User: The target is a CENP-V/GFA domain-containing protein: MALDGHCMCGAVTWTYSGDVTRNLVCHCADCQRATSAPFTAFLGMRPGQLRWTGDIRHYESSPNTFRGFCPSCGTRLYFRSDRWPDEVHVHAATLTDPDDYQPDAQVLMRSRLKWLDRLPSIPAHEGFQRAPADRPAVEDG
The starting nanobody is: QLQLVESGGGLVQAGGSMRLSCAASRNLIRFVAGWHRQAPGKQRELVAKIIAKILIYADSVKGRFTISRDNTKNTVYLQMNSLKVEDTAVYYCAAKTFRGSETYWGQGTQVTVSS

The two are predicted to dock like this:
Amino acid sequence: MALDGHCMCGAVTWTYSGDVTRNLVCHCADCQRATSAPFTAFLGMRPGQLRWTGDIRHYESSPNTFRGFCPSCGTRLYFRSDRWPDEVHVHAATLTDPDDYQPDAQVLMRSRLKWLDRLPSIPAHEGFQRAPADRPAVEDG
Amino acid sequence: QLQLVESGGGLVQAGGSMRLSCAASRNLIRFVAGWHRQAPGKQRELVAKIIAKILIYADSVKGRFTISRDNTKNTVYLQMNSLKVEDTAVYYCAAKTFRGSETYWGQGTQVTVSS
């Protein structure tokens, strides 16, 4: 079965029919800025077996390095660089079923945010820490 | 909460056609919606799904089955043509929001293809 995914609003979808070439979490500062998150997870793919539907816009974050996103909802979709012309990296959280993702490597550990070590021990809540104001119901997620 | 109710199953001769319907309790616009099936003694498997405008089919049903959706009726359909005995299974409607990880399932409808 091929892999598939989509952005938050559904305007962009993707399918992939090849083998996953890399399966990693990246801690680099550019990934942190690109996602506004402490790290991101990627699936490495062969460009010829990855198919997109919908409009994708990109940002050239450094020479010959491109970061794709959905212009409608902002979802970060891919990273590619001419330094690795046979690979495109798709953000694993865009999988239709992101719980199926299991990374097998971490990279750029020199930029890893140290507070991540405390994450398992800080208080956790099953829902919102504070109840939202009286407004129409909001979907979890 | 989302409720899904399948209908349209039953007995059909090989080579025949059947249409399944899945009525949803609310709009499915921002859902991945689809059909799965489970034959006796086998694992549940994907048959077809809709992601926005993209239709995805299992290889075993391509060219014979068509998934569609009517958002004004909150209904997902599975048109099954050229049915084979191997298509005999309980068929389940499934839906999952774009924003969540939870999959909602119907109770299933039996499809039996006789030779």
Where do they meet?

Model: The binder's CDR2 lies against target strand residues Asp4, His6 and Thr13. CDR3 reaches the target's Met8 to Gly10 loop, Thr96 and Asp97, while CDR1 also touches Thr96. Numbering is sequential along each chain, not an antibody scheme. All structures and outcomes here are predictions, not experimental results.

User: Rate the first trial, I54L with S101R: helps, hurts, or neutral?

Model: It is predicted to help, and becomes the running best. In CDR2, Leu54 keeps the contact with target Thr13 and trades Thr53 for Thr15. In CDR3, Ser101 has no stable partner, whereas the longer, positive Arg101 forms a salt bridge with target Asp99. Either substitution could supply the gain.

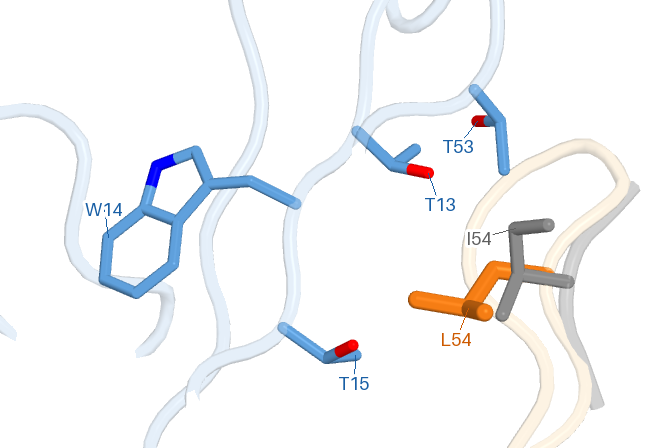
I54L beside target Thr13, Thr15 and Thr53, with the old side chain gray, the new one orange and target residues blue. Only one of the repeated predictions is pictured each time, with dashes for its possible hydrogen bonds; the text goes by what most predictions agree on, which may be fewer bonds.

User: Imagine the running best with only R30N and R99Q added. How does its affinity compare?

Model: Predicted affinity is roughly unchanged. Binder position 30, in CDR1, lets go of target Cys9. Binder Arg99, paired with target Asp140 in the running best, gives way to a glutamine that touches target Met8 and hydrogen-bonds to its backbone, perhaps offsetting the losses. Neither substitution is kept.

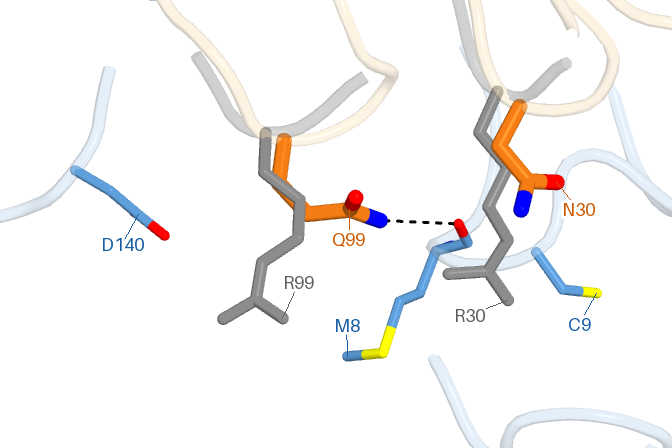
R99Q and R30N with target Met8, Cys9 and Asp140.

User: Does L55T with R99S enhance binding?

Model: No, modelled binding is about the same, so the running best stays. Binder position 55 makes no lasting contact either way. Ser99 gives up the salt bridge to target Asp140 and gains nothing, which suggests that bridge is dispensable.

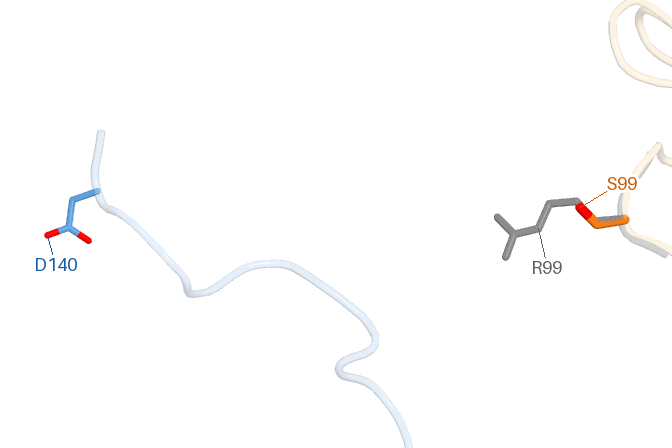
R99S with target Asp140.

User: Is the version with A52Q and L54Q a better binder than the running best?

Model: No, it is predicted to be poorer. Binder Gln52 touches target Gly10, as alanine does. Gln54 hydrogen-bonds to target Thr13 and Thr15 but packs only against Thr15. Binder Ile51 picks up Thr13, and Arg101 loses its packing against target Asp99. The new hydrogen bonds may not repay the cost of stripping water from glutamine, though added bulk at 52 could also matter.

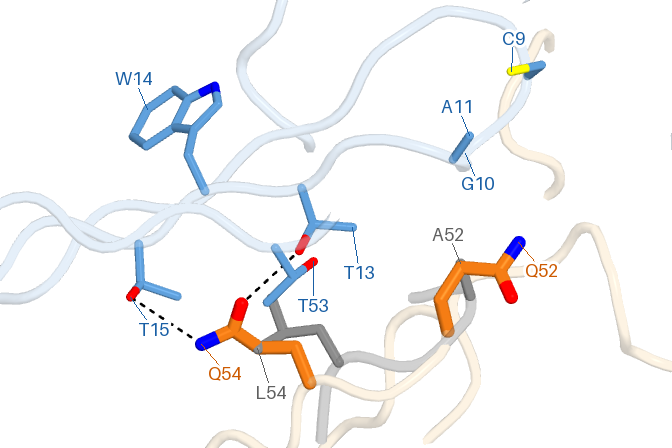
L54Q and A52Q with target Gly10, Thr13 and Thr15.

User: Is A52L alone worth pursuing?

Model: No, predicted binding is far worse. Binder Ala52 sits against target Gly10, and with leucine no reliable bound arrangement emerges. A methyl group facing the target's backbone probably leaves little room for anything larger, which also fits the glutamine trial.

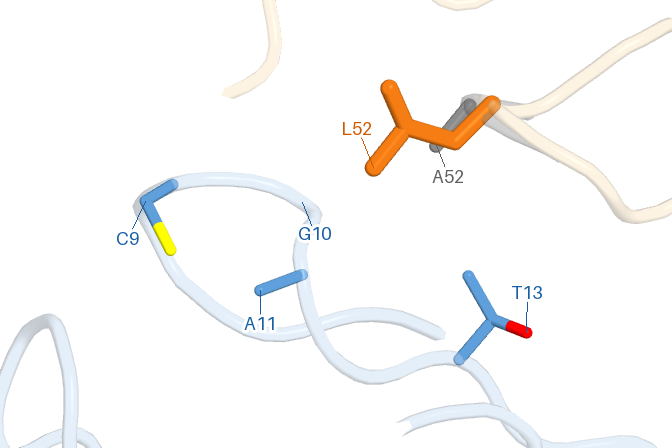
A52L with target Cys9, Gly10 and Ala11.

User: Assess whether F98V is likely to gain or lose affinity.

Model: It is expected to lose a great deal. Binder Phe98, in CDR3, spreads its ring across target His6, Cys9 and Gly10. The valine variant cannot be placed with confidence, plausibly because a short, branched side chain cannot cover that surface.

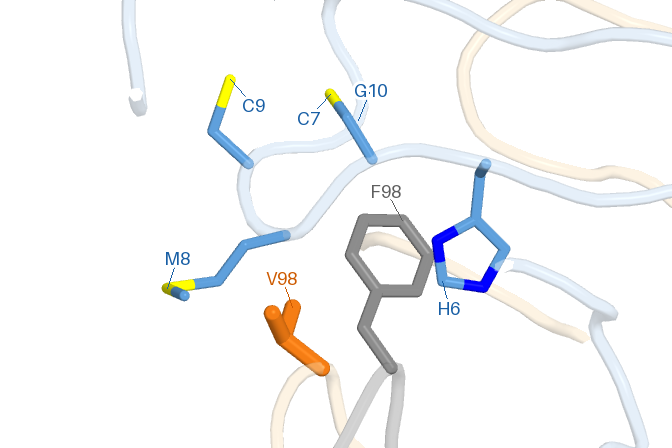
F98V with target His6, Cys9 and Gly10.

User: How would you rate R30K with L54Y?

Model: It hurts badly in the prediction. Binder Arg30 rests on target Cys9 and Leu54 on target Thr13 and Thr15, but the variant has no dependable pose to compare. Tyrosine may be too large for that strand surface, although this trial cannot separate the substitutions.

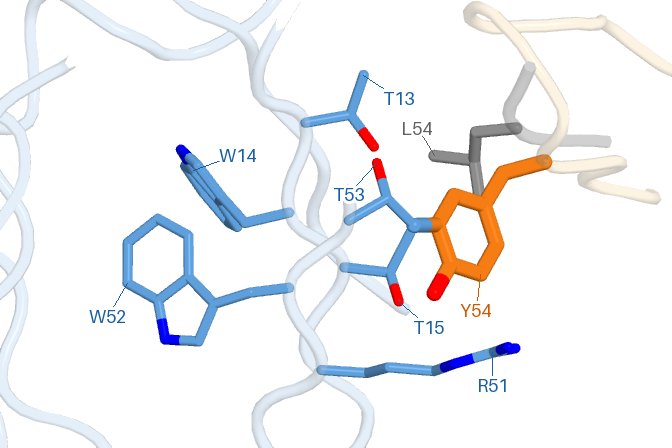
L54Y with target Thr13, Thr15 and Thr53.

User: Suppose the only differences are L54I and I56V. What happens to affinity?

Model: Computed affinity is lower. Binder Ile54 returns from target Thr15 to Thr53, and the shorter Val56 only grazes target Asp4, which Ile56 lies against. Binder Ile51 gains contact with Asp4, while Arg101 loses packing with target Asp99. Looser coverage of the strands may explain the drop.

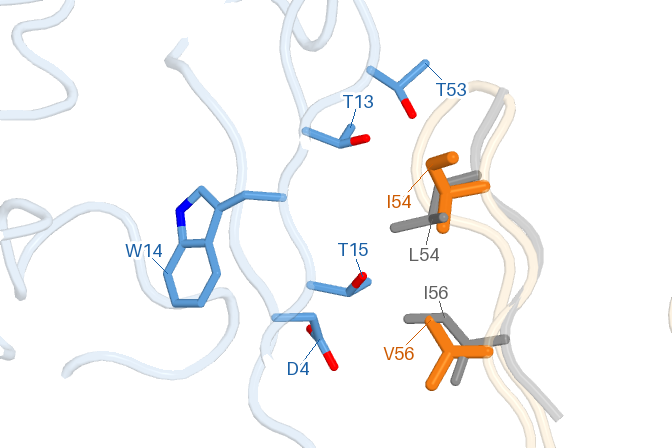
L54I and I56V with target Asp4, Thr13, Thr15 and Thr53.

User: Does I56K with R101Y improve binding?

Model: No, it reduces predicted binding. Binder Lys56 adds a salt bridge to target Asp4, contact with Met1 and a hydrogen bond to the Ala2 backbone, and binder Ile51 also reaches Asp4. Tyr101, however, leans on target Pro98 instead of pairing with Asp99. Losing that charge pair may outweigh the additions, or lysine may suit position 56 less than its contacts suggest.

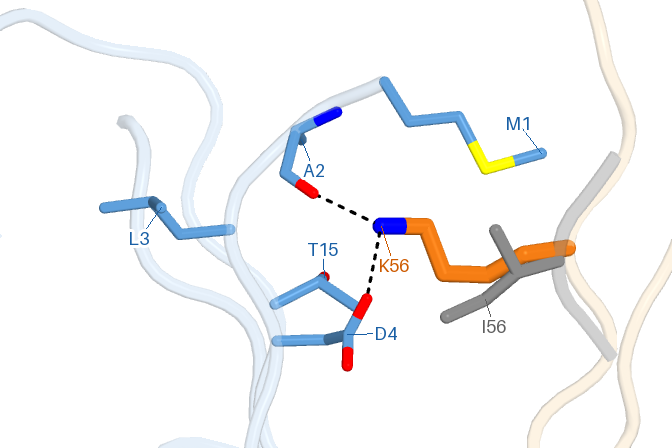
I56K with target Met1, Ala2 and Asp4.

User: Does R30F with L54H beat the running best?

Model: No, it is modelled as a far poorer binder. No trustworthy complex shows what replaces the contacts with target Cys9, Thr13 and Thr15. A ring at binder position 54 again accompanies a large loss, but Phe30 could share the blame.

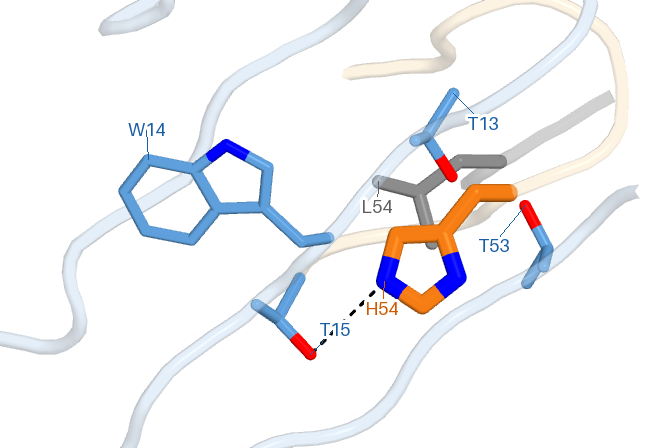
L54H with target Thr13, Thr15 and Thr53.

User: Is F98L with R101Y worth following up?

Model: No, it is predicted to bind worse. Binder Leu98 holds target His6 but misses Cys9 and Gly10, and Tyr101 again exchanges the salt bridge with target Asp99 for contact with Pro98. Both losses could count. Leucine seems to do only part of the phenyl ring's job.

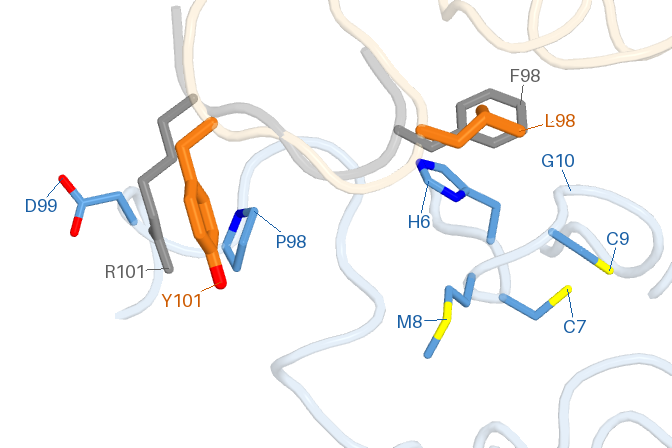
F98L and R101Y with target His6, Cys9, Gly10, Pro98 and Asp99.

User: Would R30I with V32S gain or lose affinity?

Model: A large loss is expected. These CDR1 positions otherwise touch target Cys9 and Thr96 respectively, and the variant's placement is uncertain. Since binder position 30 seems to tolerate asparagine, swapping nonpolar Val32 for small, polar serine is the likelier cause, though it is not isolated.

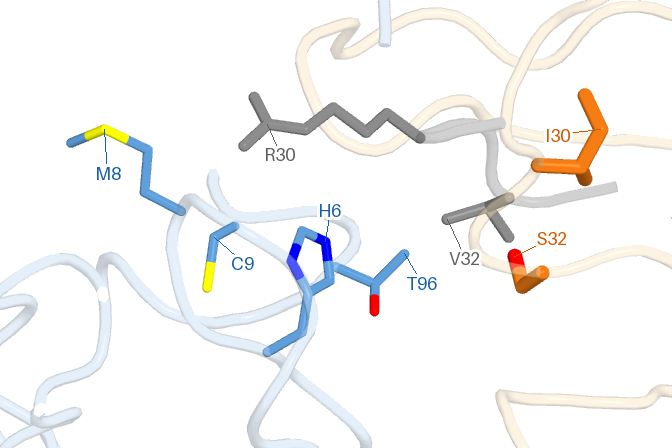
V32S and R30I with target Cys9 and Thr96.

User: Rate I56Y: helps, hurts, or neutral?

Model: It hurts predicted binding. Binder Ile56 lies against target Asp4, whereas tyrosine finds no consistent partner. An aliphatic side chain apparently fits this spot better than a long, rigid aromatic one.

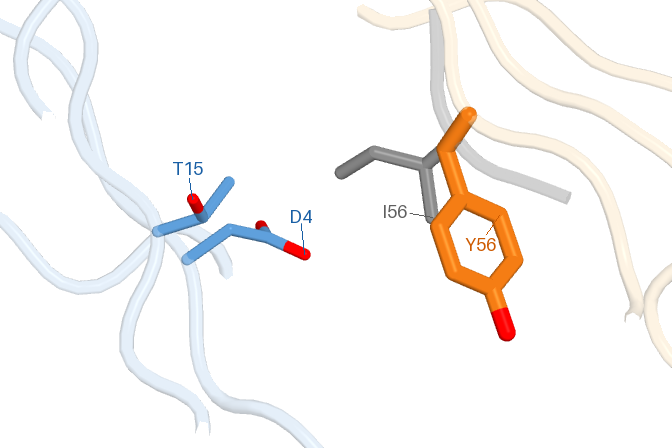
I56Y with target Asp4 and Thr15.

User: Picture the running best with R30K and T97E. How does affinity compare?

Model: Predicted affinity is higher, and both substitutions carry forward. Binder Lys30 hydrogen-bonds to the backbone of target Cys9, where arginine simply rests against the residue. Binder position 97 has no steady contact before or after, and Arg101 loses packing against target Asp99. The hydrogen bond may help, but the contacts reveal no role for Glu97. This result also points to tyrosine as the trouble in the R30K and L54Y pair.

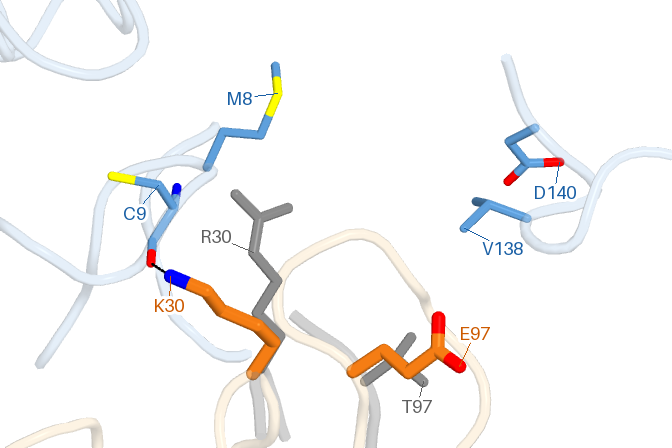
R30K and T97E with target Met8, Cys9, Val138 and Asp140.

User: Does K96Y with R99L strengthen binding?

Model: No, computed binding falls sharply, leaving no credible pose. In the running best, binder Lys96 packs against target Thr96, hydrogen-bonds to its backbone and pairs with Asp97, while binder Arg99 touches target Met8. Position 99 has tolerated other changes, so losing lysine's charged tip is the more probable cause.

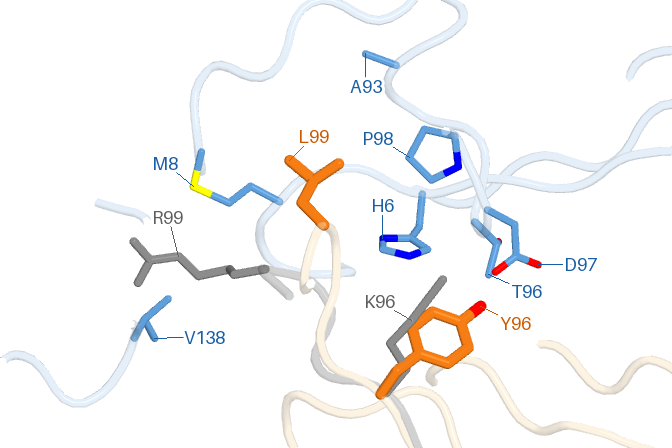
K96Y and R99L laid onto the earlier design's pose, with target Met8, Thr96 and Asp97.

User: Is the K49D and F98Q version better than the running best?

Model: No, it is predicted to be much poorer, with no convincing complex. Binder Lys49 forms a salt bridge with target Asp4, so aspartate would bring like charges together. Gln98 removes the ring covering target His6, Cys9 and Gly10. Either could be enough.

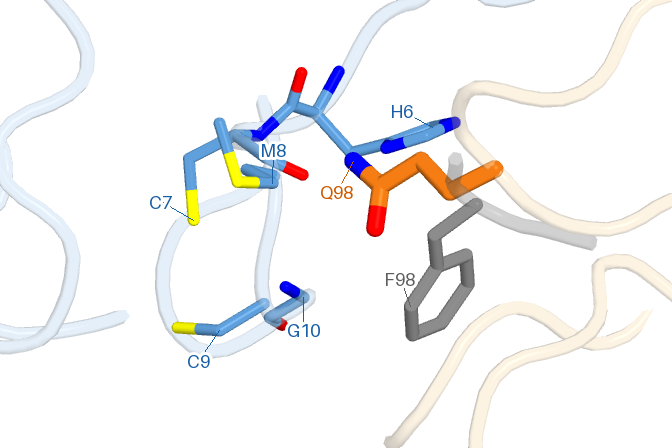
F98Q laid onto the earlier design's pose, with target His6, Cys9 and Gly10.

User: Is I56L worth pursuing?

Model: Not for binding, which is predicted to stay level, so isoleucine remains. Binder Leu56 keeps target Asp4 and adds Thr15, and binder Leu46 meets target Met1. The similarly sized aliphatic chain seems interchangeable, and the extra contacts bring no evident benefit.

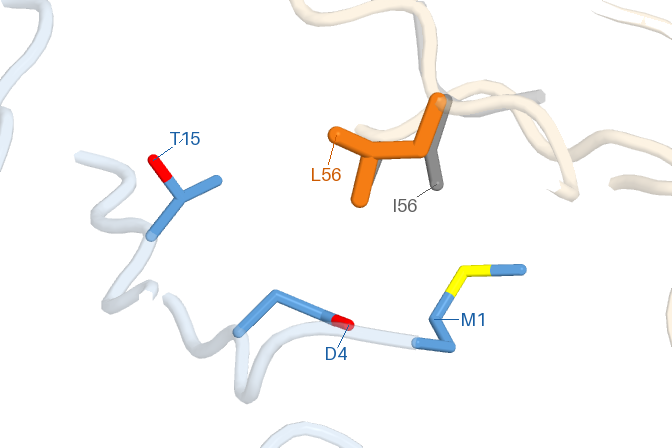
I56L with target Met1, Asp4 and Thr15.

User: Assess whether T103Y is likely to gain or lose affinity.

Model: It is expected to gain, and becomes the running best. Binder Thr103, in CDR3, has no regular partner, while tyrosine lies against target Asp97 and hydrogen-bonds to it. Binder Lys96 loses its salt bridge to that aspartate, so the ring's reach and hydroxyl apparently more than compensate.

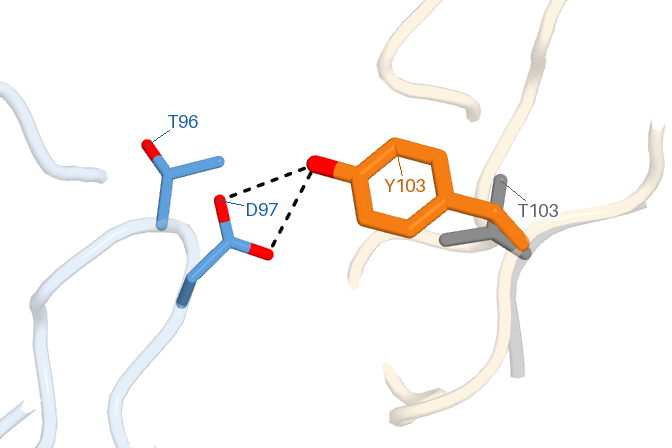
T103Y with target Thr96 and Asp97.

User: Which design ranks highest overall?

Model: The one carrying R30K, I54L, T97E, S101R and T103Y. It is predicted to bind far better than the start, with moderate confidence in its interface. Its sequence is: QLQLVESGGGLVQAGGSMRLSCAASRNLIKFVAGWHRQAPGKQRELVAKIIAKLLIYADSVKGRFTISRDNTKNTVYLQMNSLKVEDTAVYYCAAKEFRGREYYWGQGTQVTVSS

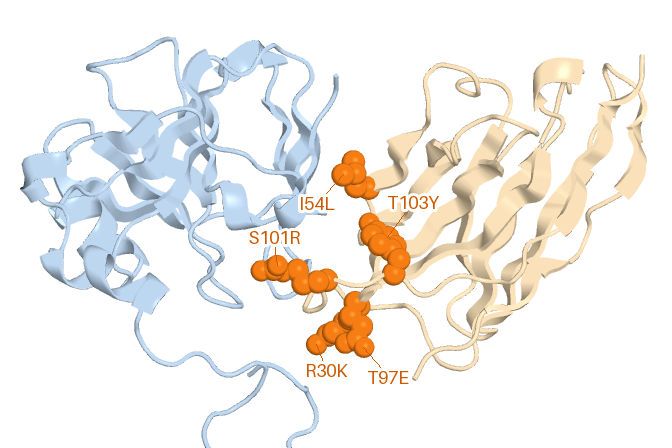
The final complex, with the target pale blue, the binder pale orange and side chains that differ from the start as orange spheres.

User: What does this target want from a binder?

Model: The predictions favor aromatic Phe98 over target His6, Cys9 and Gly10, with small Ala52 beside that glycine. They favor aliphatic side chains nearby: Leu54 on target Thr13 and Thr15, isoleucine or leucine at 56 on target Asp4, and Val32 on target Thr96.

The preferred polar partners are Lys49 for target Asp4, Arg101 for target Asp99 and Tyr103 for target Asp97, with Lys30 and Lys96 bonding to the target's backbone. Binder position 99 appears permissive. Only positions 52, 56, 98 and 103 are tested singly, so the other preferences are less certain.

The predictions argue against bulk at 52, rings at 54 or 56, smaller side chains at 98, serine at 32, and removing the positive charges at 49, 96 or 101.